# A nanobody against a bacterial adhesin head domain

The target is a bacterial auto-transporter adhesin head GIN domain-containing protein, possibly just one domain of it. The site is a patch of strands with an adjoining loop, and the binder is a 124-residue nanobody.

Target sequence: MKKSRHFGLVILICFLTVGMGNMGESGVIDIPEPEKNYTATLVDQTDVSIDLEKFSFEGRTYFIGKLGRAEISIDFGKIDSVLFILQNDHVKAKINLKDGKALEILIDKGKNCYGISSFGNVRIEVQDIKKITLHGCEKGQSLQNNADQ

Starting nanobody: QVQLVESGGGLVQAGGSLKVSCAASGRTDDLFAIAWFRQAPGKEREFVSGINRYGYTQYADSVKGRFTISRDNTKNTVSLQMDSLKPEDTAVYYCAALEFLLGDYDDPDEYDYWGQGTQVTVSS

Modelled complex:
Amino acid sequence: MKKSRHFGLVILICFLTVGMGNMGESGVIDIPEPEKNYTATLVDQTDVSIDLEKFSFEGRTYFIGKLGRAEISIDFGKIDSVLFILQNDHVKAKINLKDGKALEILIDKGKNCYGISSFGNVRIEVQDIKKITLHGCEKGQSLQNNADQ
Amino acid sequence: QVQLVESGGGLVQAGGSLKVSCAASGRTDDLFAIAWFRQAPGKEREFVSGINRYGYTQYADSVKGRFTISRDNTKNTVSLQMDSLKPEDTAVYYCAALEFLLGDYDDPDEYDYWGQGTQVTVSS
Repeated sequence: MKKSRHFGLVILICFLTVGMGNMGESGVIDIPEPEKNYTATLVDQTDVSIDLEKFSFEGRTYFIGKLGRAEISIDFGKIDSVLFILQNDHVKAKINLKDGKALEILIDKGKNCYGISSFGNVRIEVQDIKKITLHGCEKGQSLQNNADQ
Repeated sequence: QVQLVESGGGLVQAGGSLKVSCAASGRTDDLFAIAWFRQAPGKEREFVSGINRYGYTQYADSVKGRFTISRDNTKNTVSLQMDSLKPEDTAVYYCAALEFLLGDYDDPDEYDYWGQGTQVTVSS
């Protein structure tokens, strides 16, 4: 009686847990498939430098955050580099644009950036990033490179 | 770690032309922009023109249409062609470079590296 009730409950819980694991908790870092293959150099808050391809913000090829009271999206194609300054409740992203303008947006510190390094797949929270330098984009080739995986 | 060396200053008559050049050496791969500033005696240092690594240019209103900034990527050299020179263009011209723009491109405090300056004198 205890064995069958416990076994049934464990099976149901494991089934639900397996379902939740498929939402990115399977122990494998899933890389979103961004629209464009941007390459970047990422420096984290411990000064570790990582070169990435298929770089994305939450699977997107734009940053999104607050500019004053507004929400704004900034396309990677307009960005030279970003400095990230961790504050108590958010990350201040200081964005150096290619056209010689600069702007500052606030990003939720728990948002993720993703990419593929020479050592494997990378996921990093924005709060752990110090700087990103964007190097450019190769449309379509990233889809081809990931077809076998 | 970046050194900037200006050249090409001198004395010229009003209405004449002069070209100043800035050669950058050292760790130049990290530079985002190079600009010219000038300072006349008793005045604050003012922005003249800038160019970034993507080819975007800026000019102060006082020099638009008379000055042309250009960049030779193979030599890490930025030049300022100054035409239709006026006595009020007389100043020491400084080359400056920055790695990351946080504020306004015309703010001298944004620039990390500075040359020694070259004198430009425009006589009437």

All structures and outcomes here are computed by a structure prediction model, and real binding may differ. Mutations are always in the nanobody, whose residues are numbered sequentially rather than by an antibody scheme. Its binding loops are CDR1, CDR2 and CDR3.

## CDR2 and CDR3 at the loop and strands

Should Asn52 to Lys, in CDR2, be considered a downgrade from the starting design? Yes, a large predicted downgrade. Asn52 hydrogen-bonds to the backbone of target Lys98, whereas the variant cannot be placed reliably. A long, positive side chain probably fits poorly beside that lysine.

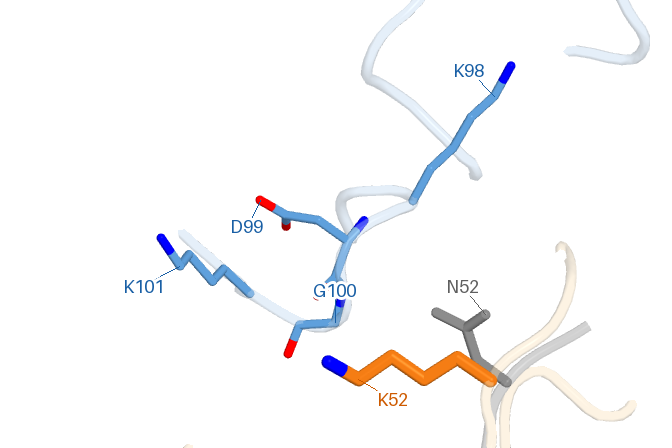
Asn52 to Lys on the earlier pose near target Lys98 and Asp99, with the old side chain gray, the new orange and target residues blue. Throughout, dashed lines are the polar contacts of just the one model drawn; the description keeps to bonds found in a majority of the models.

If I introduce Phe100 to Ser and Leu102 to Ile in CDR3, does binding go down? Yes, predicted binding drops. Phe100 lies against target Ser81, Val82, Leu83 and Asn96, while Leu102 only grazes the target. The variant's placement is uncertain. Losing the ring is the likelier cause, though this step cannot separate the mutations.

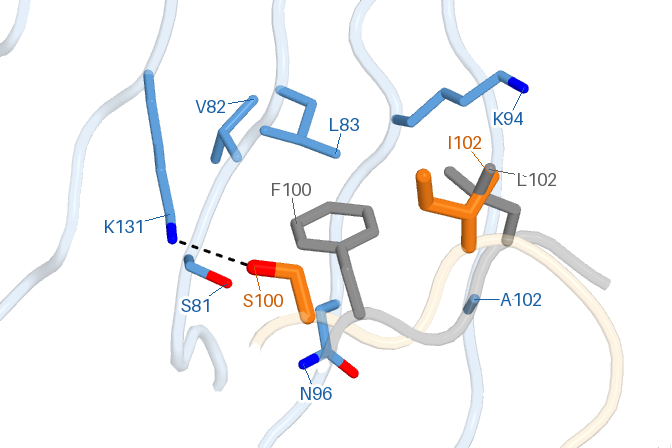
Phe100 to Ser and Leu102 to Ile, with target Ser81, Val82, Leu83 and Asn96.

## CDR1 and the surroundings of target Asp80

Do Asp29 to Ser and Ile34 to Thr, both in CDR1, leave the target bound more firmly? Yes, far more firmly in the model, and this becomes the running best. Neither position makes steady contact before or after, but the nanobody shifts. Its Leu101 trades contact with target Gly100 for a backbone hydrogen bond to target Asn96. Its Tyr56 leaves target Lys98 and, along with its Tyr105, settles against Gly100. The benefit seems indirect, and neither mutation can be credited alone.

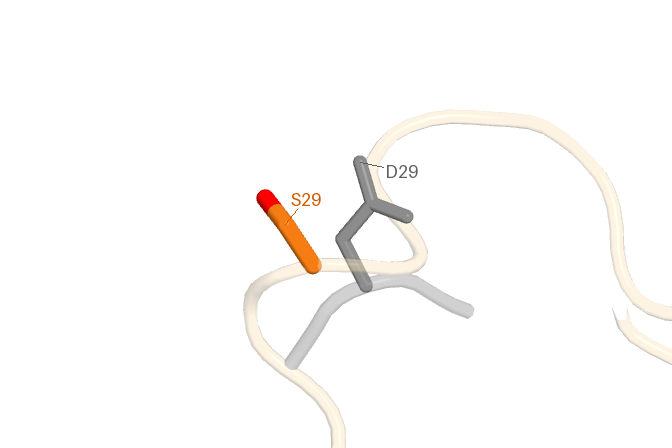
Asp29 to Ser, with no target residue close enough to draw.

Is the variant with Tyr54 to His, in CDR2, a poorer binder than the running best? No, it is predicted to be better, and His54 is carried forward. Both rings hydrogen-bond to target Asp80 and rest against it and Lys98. The pose shifts, so the smaller ring may sit more comfortably, but the contacts do not explain the gain.

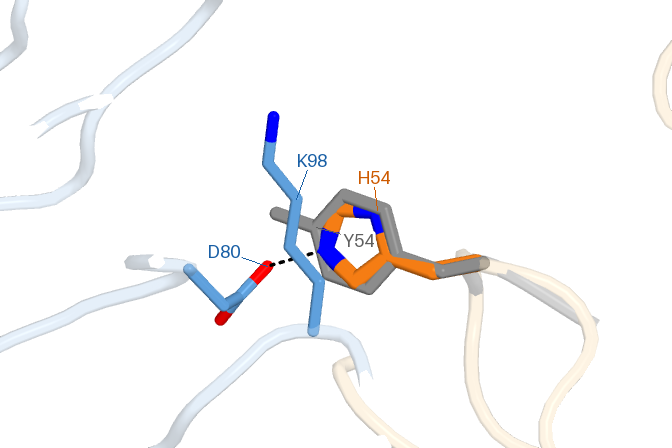
Tyr54 to His on the new pose, with target Asp80 and Lys98.

What do Ala33 to Ile in CDR1, Gln58 to Asn in CDR2 and Asp109 to Ser in CDR3 do to the complex? They weaken it greatly in the prediction. None of these positions holds a steady contact, before or after. Yet the pose moves: the nanobody's Tyr56 and Tyr105 leave target Gly100, and Tyr56 returns to target Lys98.

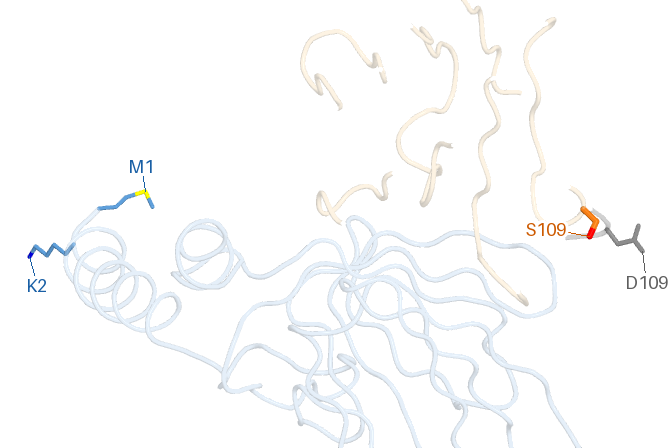
Asp109 to Ser, with target Met1 and Lys2.

Does combining Phe32 to Tyr in CDR1 with Glu99 to Pro and Asp109 to Ser in CDR3 strengthen the hold? No, predicted binding stays roughly where it was, and the running best stands. Tyr32 keeps the ring's contacts with target Asp80 and Asn96 and adds a hydrogen bond to the backbone of target Leu97, for no net gain. Position 99 still only brushes target Lys131, and position 109 stays free.

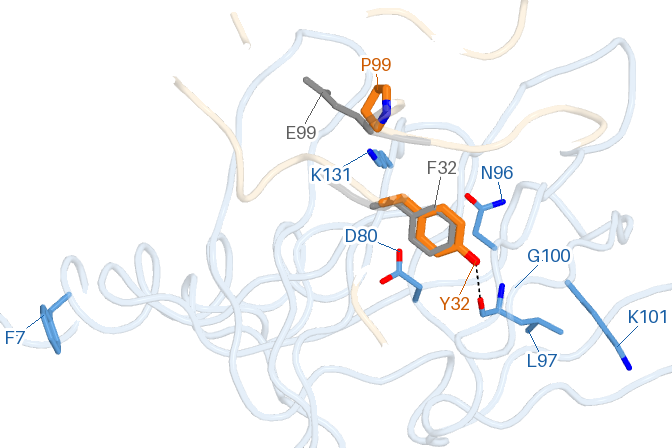
Phe32 to Tyr and Glu99 to Pro, with target Asp80, Asn96, Leu97 and Lys131.

Should Ala33 to Ile, on its own, count as a downgrade? Yes, a large one in the model. Neither side chain has a steady target contact, but the nanobody's Tyr56 and Tyr105 again lose target Gly100. In this sequence, the extra bulk may disturb how the loops sit together.

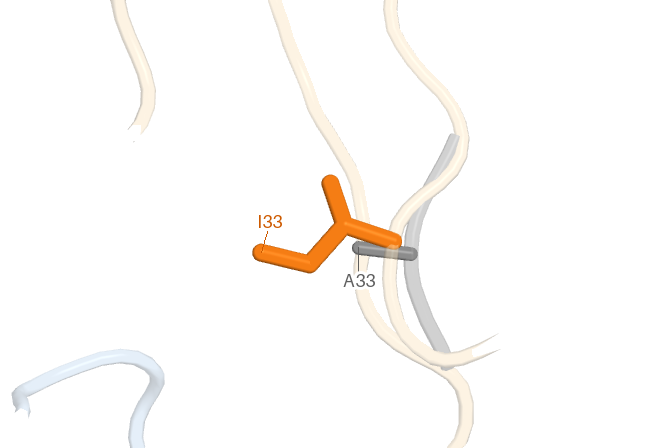
Ala33 to Ile on the new pose, with no target residue close enough to draw.

If I pair Ala33 to Ile with Asp109 to Ser, does binding go down? Yes, it is expected to drop sharply. Neither position engages the target, and the same two tyrosines leave target Gly100. Ser109 does not offset the cost of Ile33.

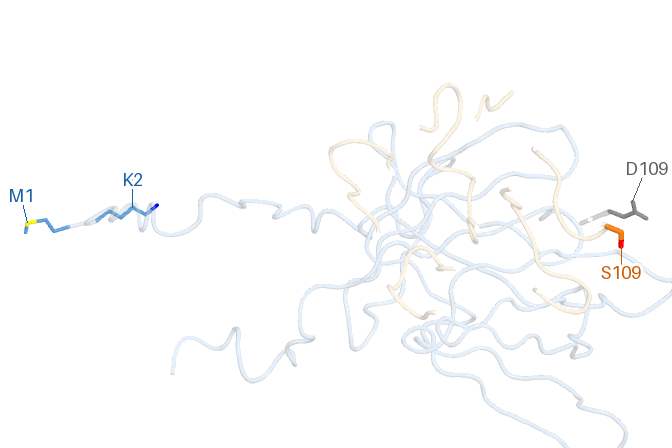
Asp109 to Ser beside target Met1 and Lys2.

Does Phe32 to Gly leave the target bound more firmly? No, far less firmly by prediction. Phe32 covers target Asp80 and Asn96, and without it the model finds no dependable placement. Glycine probably leaves a gap and loosens CDR1.

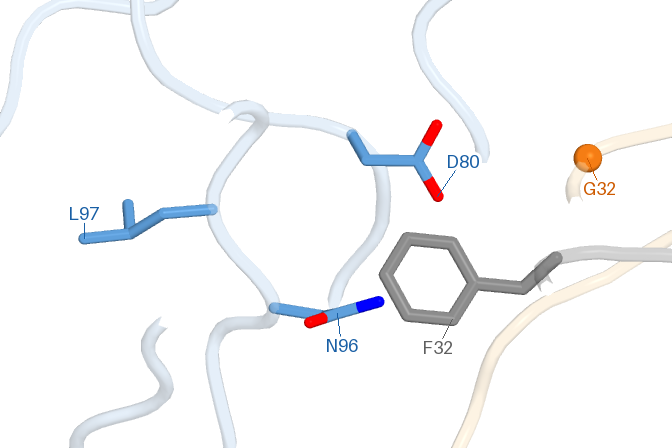
Phe32 to Gly, with target Asp80, Asn96 and Leu97.

## Around target Lys98, Gly100 and Lys131

Is a variant with Asn52 to Gly, plus Leu101 to Gln and Tyr105 to Trp in CDR3, a poorer binder? Yes, it is predicted to be much poorer. The pose shifts, and the hydrogen bonds from Asn52 to target Lys98 and from Leu101 to target Asn96 disappear. Gln101 and Trp105 both bond to the backbone of target Gly100, which apparently does not compensate.

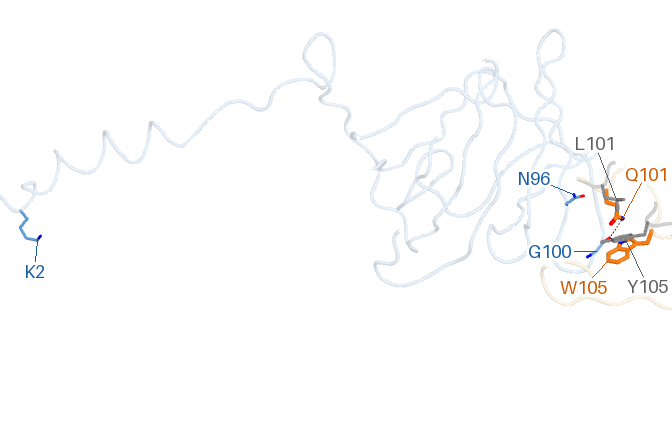
Leu101 to Gln and Tyr105 to Trp, with target Asn96 and Gly100.

What do His54 to Tyr, Glu99 to Phe and Asp104 to Pro do to the complex? They weaken it greatly in the model. Tyr54 keeps histidine's contacts, Phe99 grazes target Asn96 instead of Lys131, and CDR3 position 104 stays free. The pose shifts, costing Leu101 its bond to target Asn96 and both Tyr56 and Tyr105 their contact with target Gly100. Tyr54 was already the less favored ring, and the other mutations may distort CDR3.

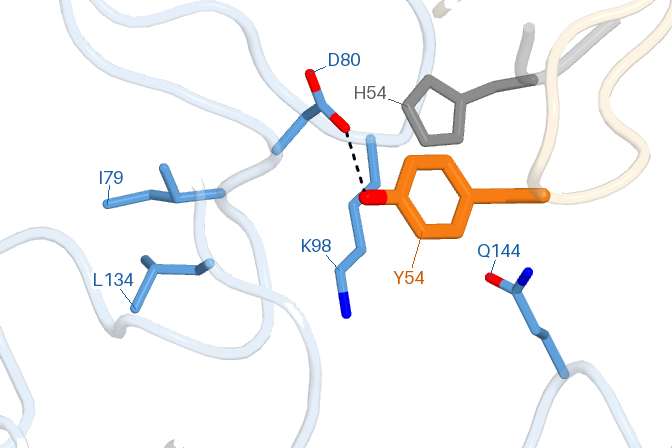
His54 to Tyr, with target Asp80 and Lys98.

Does Glu99 to Asp strengthen the hold on the target? No, predicted binding is about the same, and the mutation is not kept. Both acids only skim target Lys131, so shortening the side chain probably costs little.

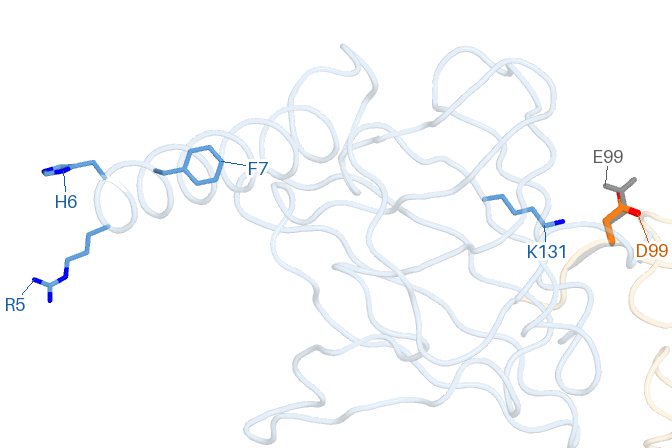
Glu99 to Asp, with target Lys131, Arg5, His6 and Phe7.

Is Glu99 to Asp together with Asp109 to Ser a downgrade? No, it is predicted to be a lateral move, leaving the running best in place. The pose shifts, but position 99 remains barely within reach of target Lys131, and position 109 still has no steady partner.

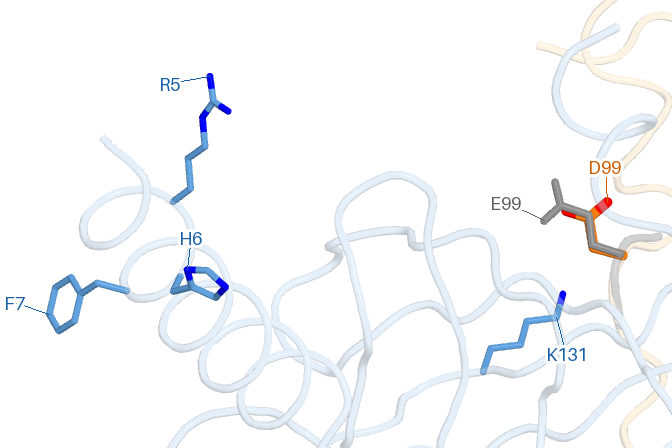
Glu99 to Asp near target Lys131 and Phe7.

## CDR3 and the strand surface

If I introduce Phe100 to Ile, Leu102 to Val and Tyr111 to Phe, all in CDR3, does binding go down? Yes, the model has it falling steeply. In the running best, Phe100 spans target Ser81, Val82, Leu83, Lys94 and Asn96, while Leu102 is marginal and Tyr111 makes no steady contact. The variant has no trustworthy pose. Branched isoleucine may be a poor substitute for a flat ring, though it is not tested alone.

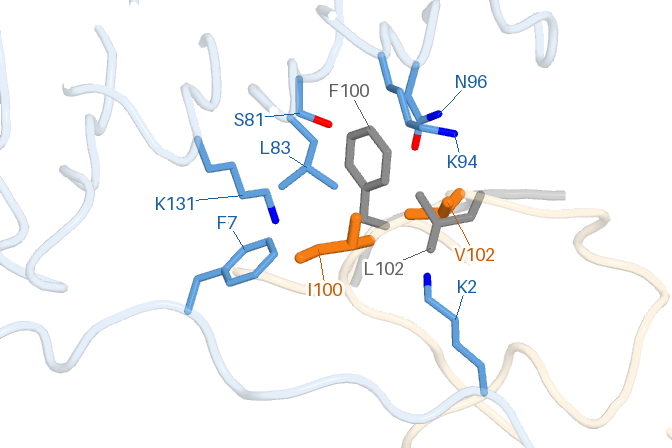
Phe100 to Ile and Leu102 to Val on the earlier pose, with target Ser81, Leu83, Lys94 and Asn96.

Do Phe32 to Leu, Phe100 to Leu and Leu102 to Ile leave the target bound more firmly? No, the predicted grip is far weaker. In a shifted pose, Leu32 retains only target Asp80 and Leu100 only target Leu83. Ile102 gains a backbone hydrogen bond to target Lys94, but that seems too little to replace the surface the rings covered.

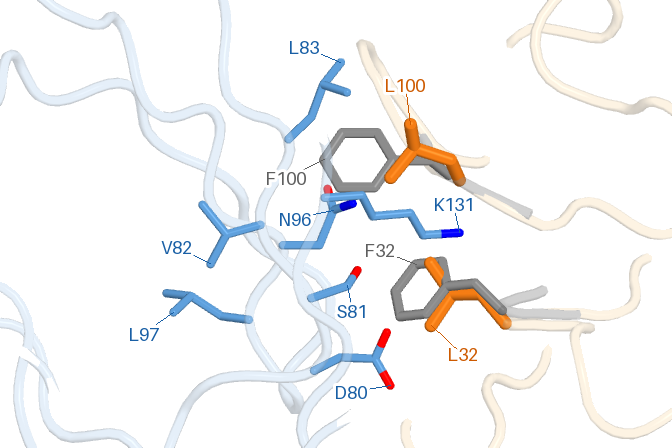
Phe100 to Leu and Phe32 to Leu, with target Asp80, Leu83 and Asn96.

Is a variant with Ala33 to Ile, Glu99 to Asp and Tyr105 to Val a poorer binder? No, it is predicted to be better, and it becomes the running best. Ile33 has no steady contact, Asp99 brushes target Lys131, and Val105 gives up the tyrosine's contact with target Gly100. These contacts do not explain the gain. Alone, Ile33 is very costly and Asp99 neutral, so the mutations may depend on each other. Perhaps the smaller Val105 makes room for Ile33, but no step isolates it.

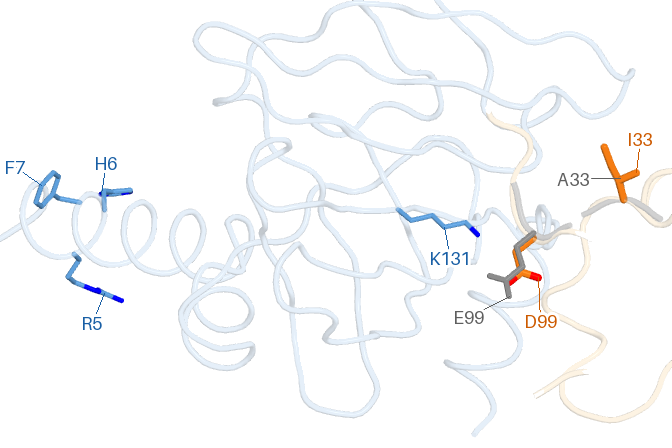
Glu99 to Asp and Ala33 to Ile, with target Lys131, Arg5, His6 and Phe7.

## What the target wants from a binder

The best design overall carries Ser29, Ile33, Thr34, His54, Asp99 and Val105. It is predicted to bind far better than the start, with a confidently modelled interface.

Final nanobody: QVQLVESGGGLVQAGGSLKVSCAASGRTSDLFITAWFRQAPGKEREFVSGINRHGYTQYADSVKGRFTISRDNTKNTVSLQMDSLKPEDTAVYYCAALDFLLGDVDDPDEYDYWGQGTQVTVSS

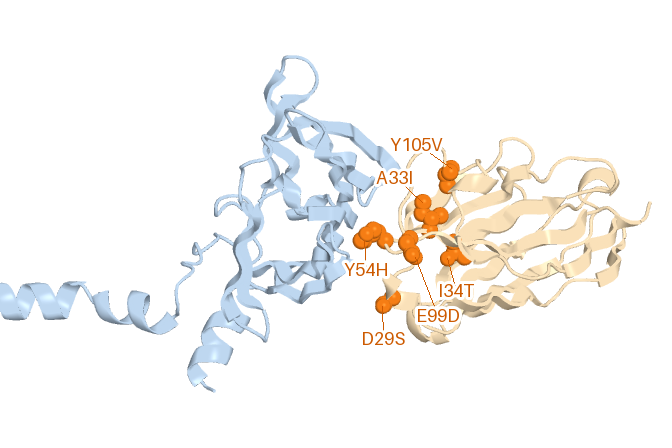
The final complex, with the target pale blue, the nanobody pale orange and side chains that differ from the start as orange spheres.

The predictions favor two aromatic rings on the nanobody: Phe100 across the target's strands around Leu83, and Phe32, or possibly tyrosine, against target Asp80 and Asn96. In CDR2, they favor a compact, polar Asn52 bonding to the backbone of target Lys98, and histidine over tyrosine at 54, bonding to target Asp80.

Two residues that are never varied also carry the interface: the nanobody's Arg53 forms a salt bridge with target Asp80, and its Tyr56 rests on target Asp99 and Gly100. The backbone bond from its Leu101 to target Asn96 also looks worth keeping.

Away from these contacts, the model favors Ser29 and Thr34 as a pair, and accepts Ile33 only alongside Asp99 and Val105. It disfavors lysine at 52 and every variant tried that removes the ring at 32 or 100, and it does not reliably reward an added hydrogen bond.